# Reading a minibinder's interface with a Leuconostoc ASCH domain-containing protein

The target, an ASCH domain-containing protein from Leuconostoc: MTNTIISYWNNFCKQNNINNNTEFDAWSFGDGTSEMANNLSKLVVTGRKTATSSSLISYEYEDERMPEVNQYDIILDGSNQPVAVIQYTKIEIMPIKEVSEQFARNEGEGDLSLSYWYAVHKEFFSSELASWRKEFTDELMVVCQTFKLVDVRKL

The starting minibinder, 67 residues long: MTPRERVQAVTSALMREMGQPKRRQLRTIAKMEKADTAEEFERLLREIVPDEDVRREYVARFREAMA

This is the structural model for those sequences.
């Protein structure tokens, strides 16, 4: 499985003349369930999902670095199989209350509305924050990540 | 199966037990899959699995895979 991710990365790099020592992250969307990871990765593969968001504080609590513009990531499905390569085009940090209708549409979920996006993300971030003994407020800083689909894995 | 293919089966089982590992955990598992010694495998495993009994089980599986 991990070898499959590295092999996919190496093939992508060869095809695109990218040094395969270039750092990348591999991960799946969602709440930790296979179903959500499958559903959201399909939205990326079909081009409907071109954005994702995370809480700013999560980078500290999860000991992660924030992605940078032009960075590549590999998207995994619910079986931890690589399905796509994305490349970040814009990274913006803002209070959740300031997230735009367009960004919510670009996340590709539900009816594409800001109200749907807010409800889902308030629930997700509230659960995440509670695990760190933090409370949700509308001032929660979110990292709004816009990306383009640069490869779809063929089996 | 080659020893490396057997190690891949061990890391795949760990991933299933962990569900949806976070990005840092996946990077560590990728290094574990390439580990040449049980000592290296265990050092990396300690970064992501706090339970000593689970660690002991997976180190034993690694040793068997590389035998």
């Amino acid at each position: 499985m991990t070898n499959t991710i590295i092999s996919y990365w190496n093939n992508f790099c060869k095809q695109n003349n990218i040094n395969n020592n270039t750092e990348f992250d591999a991960w799946s969307f969602g709440d930790g369930t296979s179903e959500m990871a499958n559903n959201l990765s399909k939205l990326v593969v079909t081009g409907r999902k071109t954005a994702t968001s995370s809480s700013l504080i999560s980078y500290e609590y999860e000991d992660e670095r924030m992605p940078e513009v032009n960075q590549y990531d590999i998207i995994l499905d619910g079986s931890n199989q690589p399905v796509a390569v994305i490349q970040y085009t814009k990274i913006e940090i803002m209070p959740i209350k300031e997230v735009s209708e367009q960004f919510a549409r670009n996340e590709g979920e539900g009816d594409l509305s800001l109200s749907y996006w807010y409800a889902v993300h308030k629930e997700f971030f509230s659960s995440e924050l509670a695990s760190w003994r933090k409370e949700f407020t509308d001032e929660l800083m979110v990292v709004c990540q816009t990306f383009k689909l640069v490869d779809v894995r063929k089996l | 199966m080659t020893p490396r293919e057997r190690v891949q089966a061990v890391t795949s089982a760990l991933m299933r037990e962990m569900g949806q590992p976070k990005r840092r955990q996946l990077r560590t598992i990728a290094k574990m899959e390439k580990a040449d010694t049980a000592e290296e495998f265990e050092r990396l495993l300690r970064e992501i699995v706090p339970d000593e009994d689970v660690r002991r089980e997976y180190v034993a599986r690694f040793r068997e895979a590389m035998a």

The site takes in the target's N-terminal residues from Met1 to Ile6, a strand bearing Asp25, Ala26 and Trp27, an acidic stretch from Glu62 to Glu64, and loop residues including Ser28 and Asn80. The binder faces it with its first two helices and their connecting loop.

All structures and binding effects here are computed, and only experiments could confirm them. Each candidate makes one substitution in the parent, meaning the best design so far.

## 1. Leucine in place of Ala30

Problem: Ala30, in the binder's second helix, has no steady contact with the target. Does leucine here compromise binding?

Solution: It doesn't; predicted binding strengthens, and this candidate becomes the parent. Leu30 rests against target Thr2 and Ile6, probably burying nonpolar surface that alanine is too short to reach.

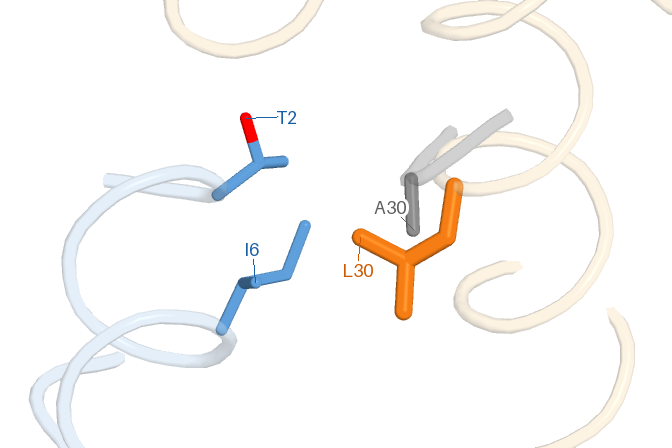
Leucine (orange) in place of Ala30 (gray), with target Thr2 and Ile6 (blue). Only one of the repeated predictions is pictured each time, with dashes for its possible hydrogen bonds; the description keeps to bonds found in a majority of the models.

## 2. Arginine in place of Gln20

Problem: Gln20, in the binder's loop, hydrogen-bonds to target Ser28 and lies against Gly32. Should you prioritize arginine here when choosing binders to make?

Solution: There is no particular reason to; predicted binding is about the same, and the parent stays. Arginine keeps those contacts, engages target Gly78 and hydrogen-bonds to Asn80. The cost of ordering a longer side chain may cancel any benefit.

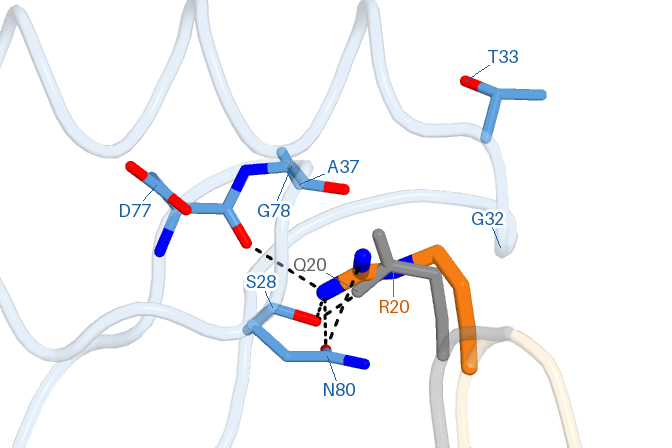
Arginine in place of Gln20, with target Ser28, Gly32, Gly78 and Asn80.

## 3. Tyrosine in place of Arg27

Problem: Arg27, in the binder's second helix, forms salt bridges with target Asp25 and Glu64 but sits near the like-charged Arg65. Is tyrosine a gain, a loss or a wash?

Solution: A large predicted loss. The binder can no longer be placed reliably, so its new contacts are unknown. A likely cause is that neutral tyrosine cannot supply the salt bridges.

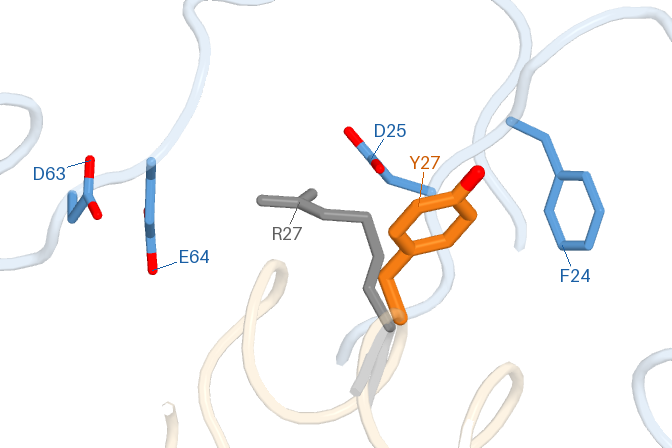
Tyrosine in place of Arg27, with target Phe24, Asp25, Asp63 and Glu64.

## 4. Methionine in place of Arg23

Problem: Arg23, early in the binder's second helix, lies against target Asp25 and Trp27. Would methionine count as an affinity-maturing change?

Solution: No, predicted affinity erodes sharply, and no dependable bound arrangement emerges. Methionine resembles arginine's nonpolar stem but lacks its flat, charged tip, which may be what suits these acidic and aromatic neighbours.

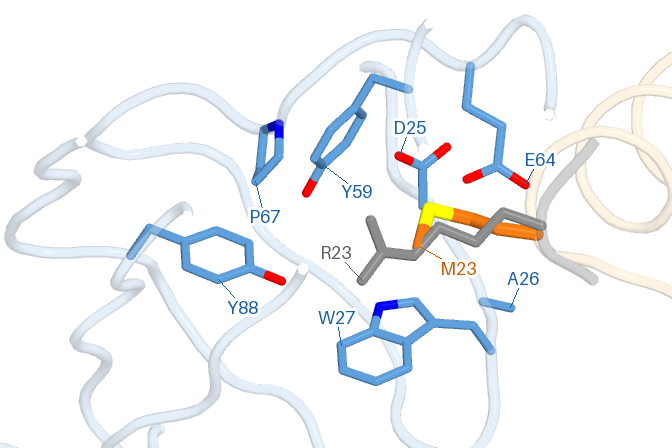
Methionine in place of Arg23, with target Asp25, Trp27, Glu64 and Tyr88.

## 5. Lysine in place of Pro21

Problem: Pro21, in the binder's loop, only grazes target Asn80. Does lysine here compromise binding?

Solution: Yes, predicted binding is severely compromised, and the binder's position becomes uncertain. So light a contact cannot explain this. Proline restricts the backbone and may hold the loop in shape for its neighbours.

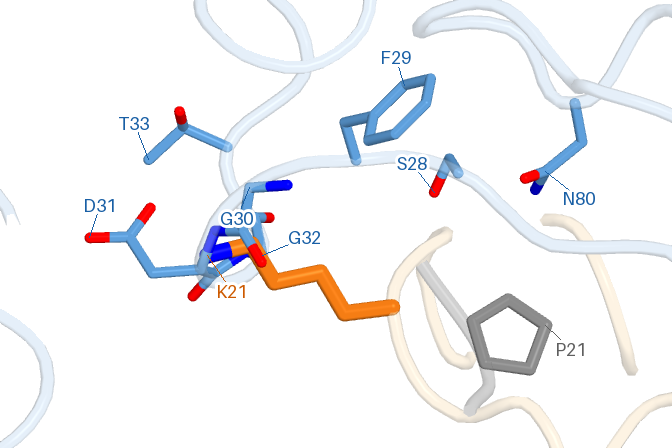
Lysine in place of Pro21, laid onto the parent's pose, with target Ser28, Gly32 and Asn80.

## 6. Alanine in place of Glu33

Problem: Glu33, in the binder's second helix, hydrogen-bonds to target Thr2. Does alanine here deserve priority?

Solution: Yes; predicted binding rises, and Ala33 joins Leu30 in the parent. Alanine merely brushes target Ile6, but binder Gln8 gains a backbone hydrogen bond to target Thr2, while binder Thr11 and Arg27 settle against target Thr2 and Arg65, respectively. Removing glutamate may let the target's N-terminus sit closer to the first helix.

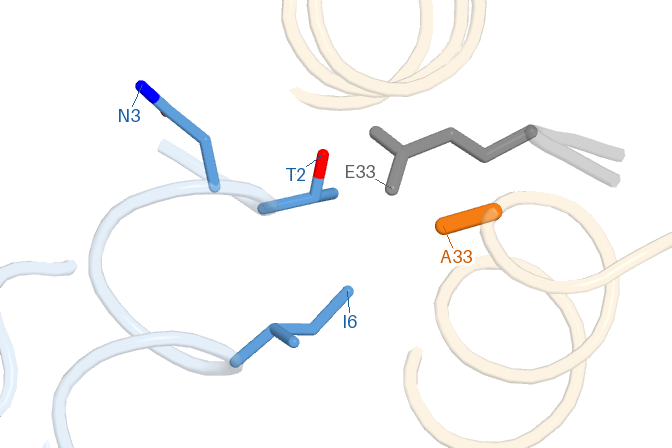
Alanine in place of Glu33, with target Thr2, Asn3 and Ile6.

## 7. Glutamine in place of Arg27

Problem: Binder Arg27 pairs with target Asp25 and Glu64 and now also leans on Arg65. A quick check on glutamine: gain, loss or wash?

Solution: A predicted loss. Glutamine touches and hydrogen-bonds to Asp25, but the salt bridges vanish, as does the backbone hydrogen bond from binder Arg24 to target Glu64. Polarity alone seems a poor substitute for charge.

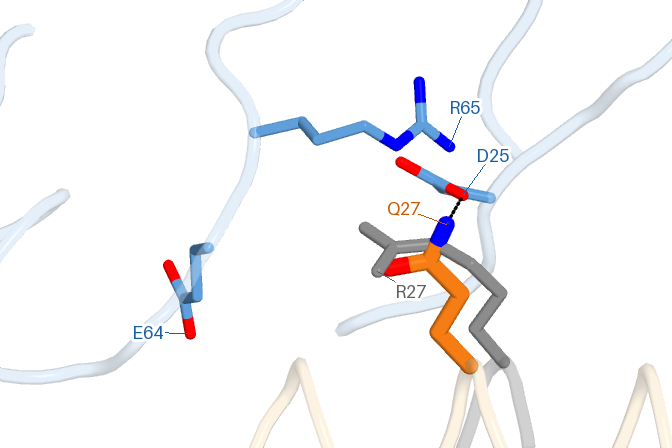
Glutamine in place of Arg27, with target Asp25, Glu64 and Arg65.

## 8. Glutamine in place of Pro21

Problem: Binder Pro21 still makes only glancing contact with target Asn80. Would glutamine mature affinity?

Solution: No, modelled affinity erodes. Glutamine touches Asn80 just as lightly, but binder Gly19 loses its backbone hydrogen bond to that residue. Together with the lysine result, this suggests that proline contributes by shaping the loop.

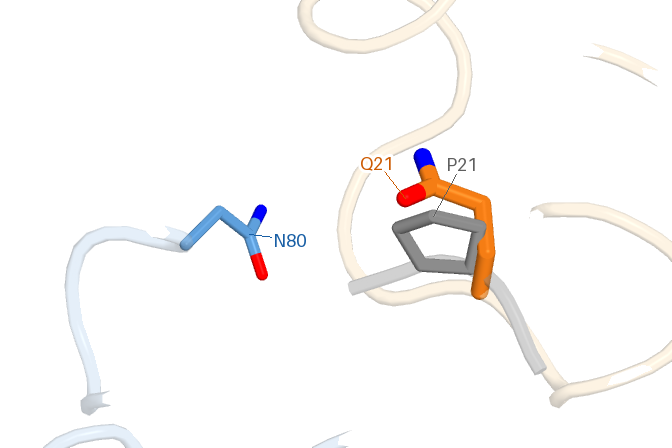
Glutamine in place of Pro21, with target Asn80.

## 9. Tyrosine in place of Lys22

Problem: Lys22, in the binder's loop, forms a salt bridge with target Glu62. Is binding compromised by tyrosine?

Solution: Yes, it is predicted to weaken. Tyrosine gives up the bridge and only skims target Glu64. The ring apparently finds nothing on this acidic stretch to repay the lost charge pairing.

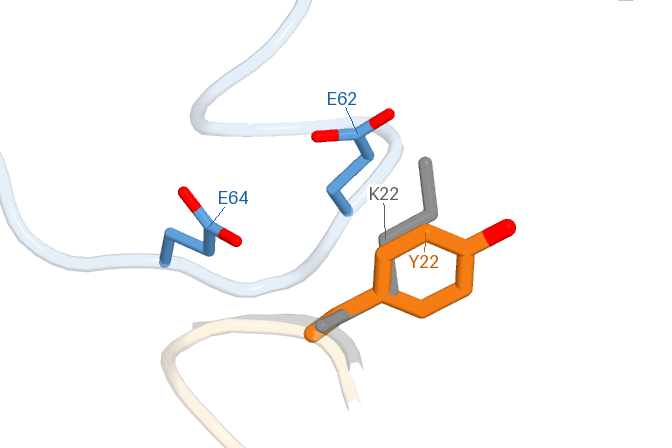
Tyrosine in place of Lys22, with target Glu62 and Glu64.

## 10. Glutamate in place of Arg23

Problem: In this parent, binder Arg23 rests against target Asp25, Trp27 and Glu64. Should you prioritize glutamate?

Solution: No, deprioritize it; predicted binding falls steeply, with no trustworthy placement of the binder. Reversing the charge would put a carboxylate beside Asp25 and Glu64, probably turning attraction into repulsion.

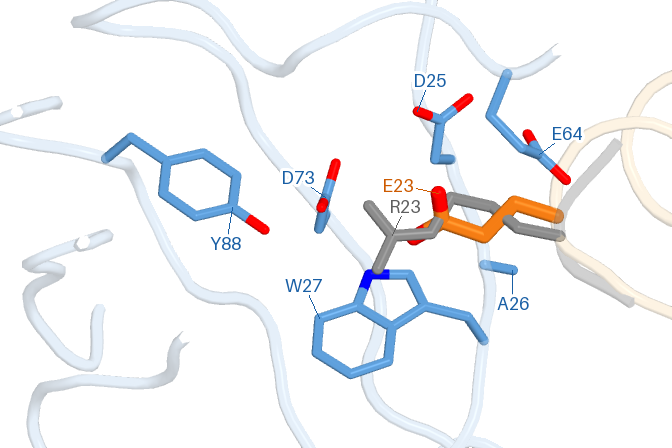
Glutamate in place of Arg23, with target Asp25, Trp27, Glu64 and Asp73.

## 11. Tyrosine in place of Arg27, alongside Ala33

Problem: Binder Arg27 bridges to target Asp25 and Glu64 and touches Arg65. With Ala33 now in the parent, is tyrosine a gain, a loss or a wash?

Solution: Again a large predicted loss. Tyrosine hydrogen-bonds to target Glu23 and lies against Arg65, but forms no salt bridges. Binder Met15 also parts from target Ile5, and binder Gln20 loses its hydrogen bond to target Ser28, suggesting that the disturbance spreads across the interface.

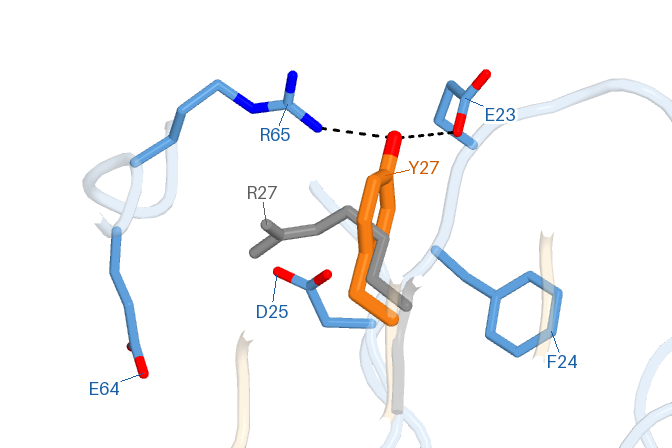
Tyrosine in place of Arg27, with target Glu23, Asp25, Glu64 and Arg65.

## 12. Alanine in place of Ser12

Problem: Ser12, in the binder's first helix, touches target Met1 and hydrogen-bonds to the backbone of Met1 and Thr2, as well as to Thr2's side chain. Is alanine an affinity-maturing change?

Solution: No, computed affinity drops. Alanine has only a hydrogen bond through its own backbone to Thr2. Serine's small hydroxyl probably helps pin the target's N-terminus in place.

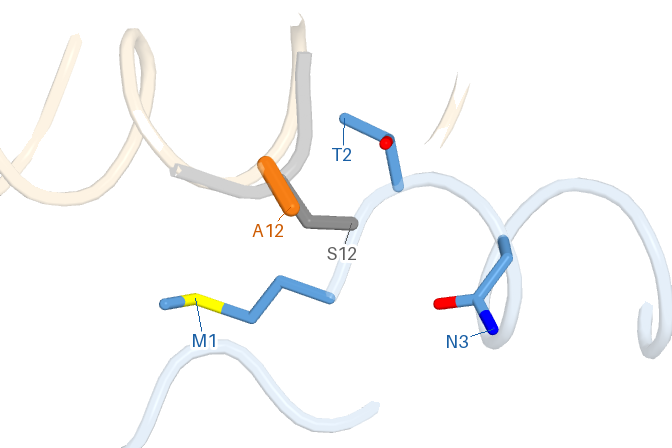
Alanine in place of Ser12, with target Met1, Thr2 and Asn3.

## 13. Glycine in place of Lys34

Problem: Lys34, in the binder's second helix, makes no lasting contact with the target. Does glycine compromise binding?

Solution: Yes, binding is expected to suffer. Glycine makes no lasting contact either, so the contacts offer no explanation. Its flexible backbone may destabilize the helix that presents binder Arg23, Arg27 and Leu30.

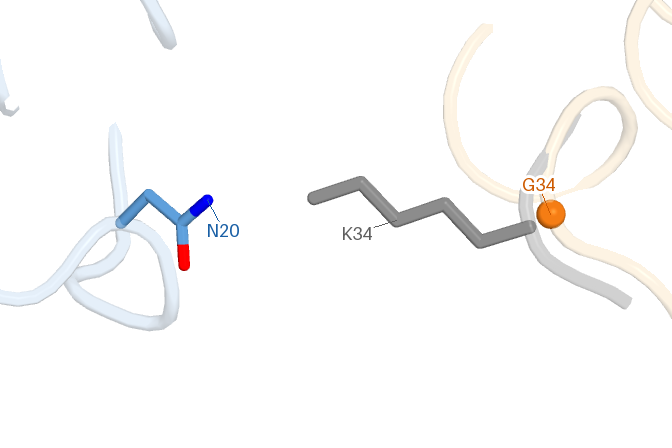
Glycine in place of Lys34, with target Asn20.

## 14. Lysine in place of Arg27

Problem: Binder Arg27 spans target Asp25 and Glu64, next to Arg65. Should lysine, which keeps the positive charge, be a priority?

Solution: No; predicted binding falls. Lysine retains the salt bridge to Asp25 but loses the one to Glu64, and it stays near Arg65's charge without nestling against it. Arginine's longer reach and broad guanidinium group seem necessary to engage both acids.

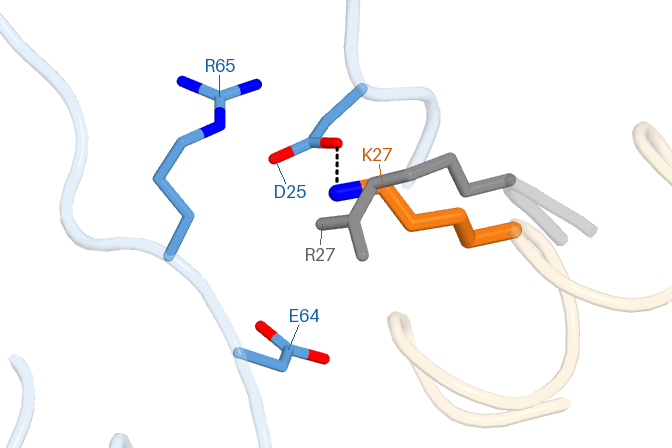
Lysine in place of Arg27, with target Asp25, Glu64 and Arg65.

## 15. Methionine in place of Arg23, alongside Ala33

Problem: Binder Arg23 contacts target Asp25, Trp27 and Glu64. In the parent carrying Ala33, is methionine a gain, a loss or a wash?

Solution: A large computed loss. Methionine touches the same residues, so the contacts alone don't account for it. The missing ingredient may be arginine's electrostatic attraction to the acidic surroundings, which can act even without a salt bridge.

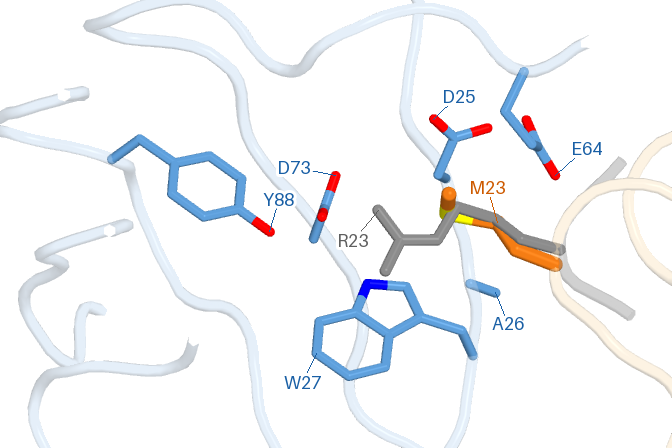
Methionine in place of Arg23, with target Asp25, Trp27, Glu64 and Asp73.

## 16. Histidine in place of Arg23

Problem: Binder Arg23 sits against the ring of target Trp27 as well as Asp25 and Glu64. Would aromatic histidine mature affinity?

Solution: No, predicted affinity erodes heavily. Histidine keeps only the Trp27 contact. Being shorter and mostly neutral, it fits the inference from methionine and glutamate that this position needs both length and positive charge.

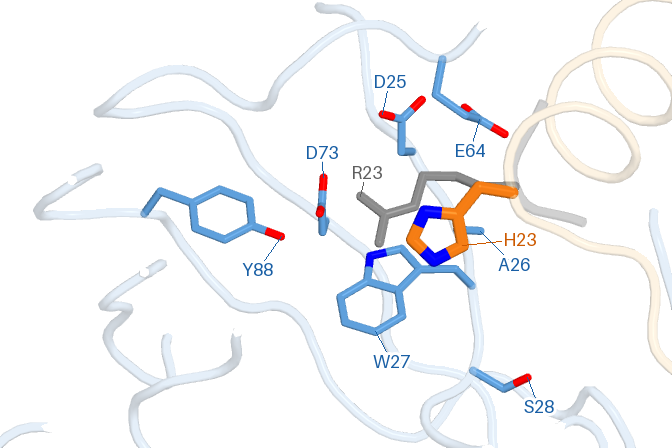
Histidine in place of Arg23, with target Asp25, Trp27 and Glu64.

## 17. Isoleucine in place of Leu26

Problem: Leu26, in the binder's second helix, rests on target Ala26. Does its isomer isoleucine compromise binding?

Solution: It doesn't; modelled binding strengthens, and the substitution is carried forward. Isoleucine rests on the same alanine, so no new partner explains the gain. Branching closer to the backbone may fit the target's strand more snugly.

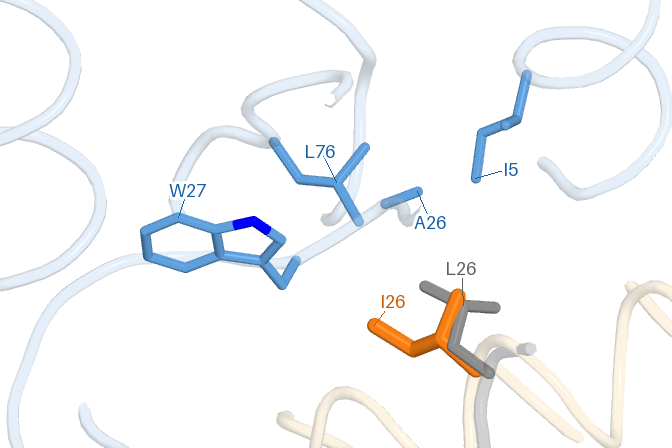
Isoleucine in place of Leu26, with target Ile5, Ala26, Trp27 and Leu76.

## What this target wants from a binder

The best design in the series carries Ile26, Leu30 and Ala33, and is predicted to bind far better than the start, with a confidently modelled interface.

Its sequence: MTPRERVQAVTSALMREMGQPKRRQIRTILKMAKADTAEEFERLLREIVPDEDVRREYVARFREAMA

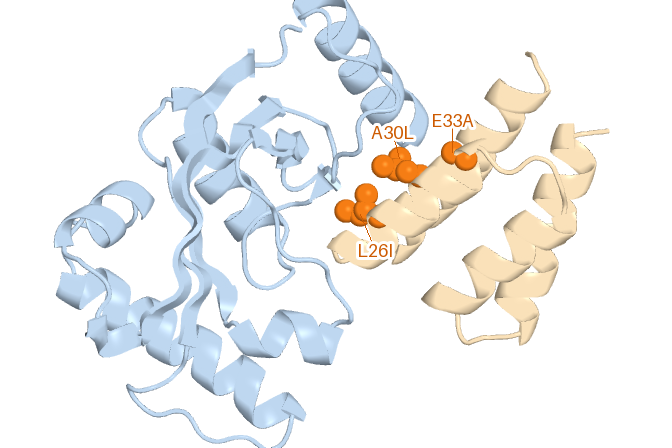
The whole final complex, with the target pale blue, the binder pale orange and the side chains that differ from the start as orange spheres.

The predictions favor positive charge facing the target's acidic surface. On the binder, that means arginine at 23 against target Asp25, Trp27 and Glu64, arginine at 27 bridging Asp25 and Glu64, and lysine at 22 paired with Glu62. Every replacement tried for either arginine fares worse, even lysine at 27.

Beside these charges, they favor branched nonpolar side chains: isoleucine at 26 on target Ala26, and leucine at 30, which in the final design meets target Thr2, Ile5, Ile6 and Phe24. Near the target's N-terminus, they prefer serine's hydroxyl at binder position 12 and a small alanine over glutamate at 33. At position 20, glutamine and arginine serve about equally, each hydrogen-bonding to target Ser28.

The predictions argue against removing or reversing the positive charges at 22, 23 and 27. They also favor keeping proline at 21 and avoiding glycine at 34, positions that hardly meet the target but probably help the binder hold its shape.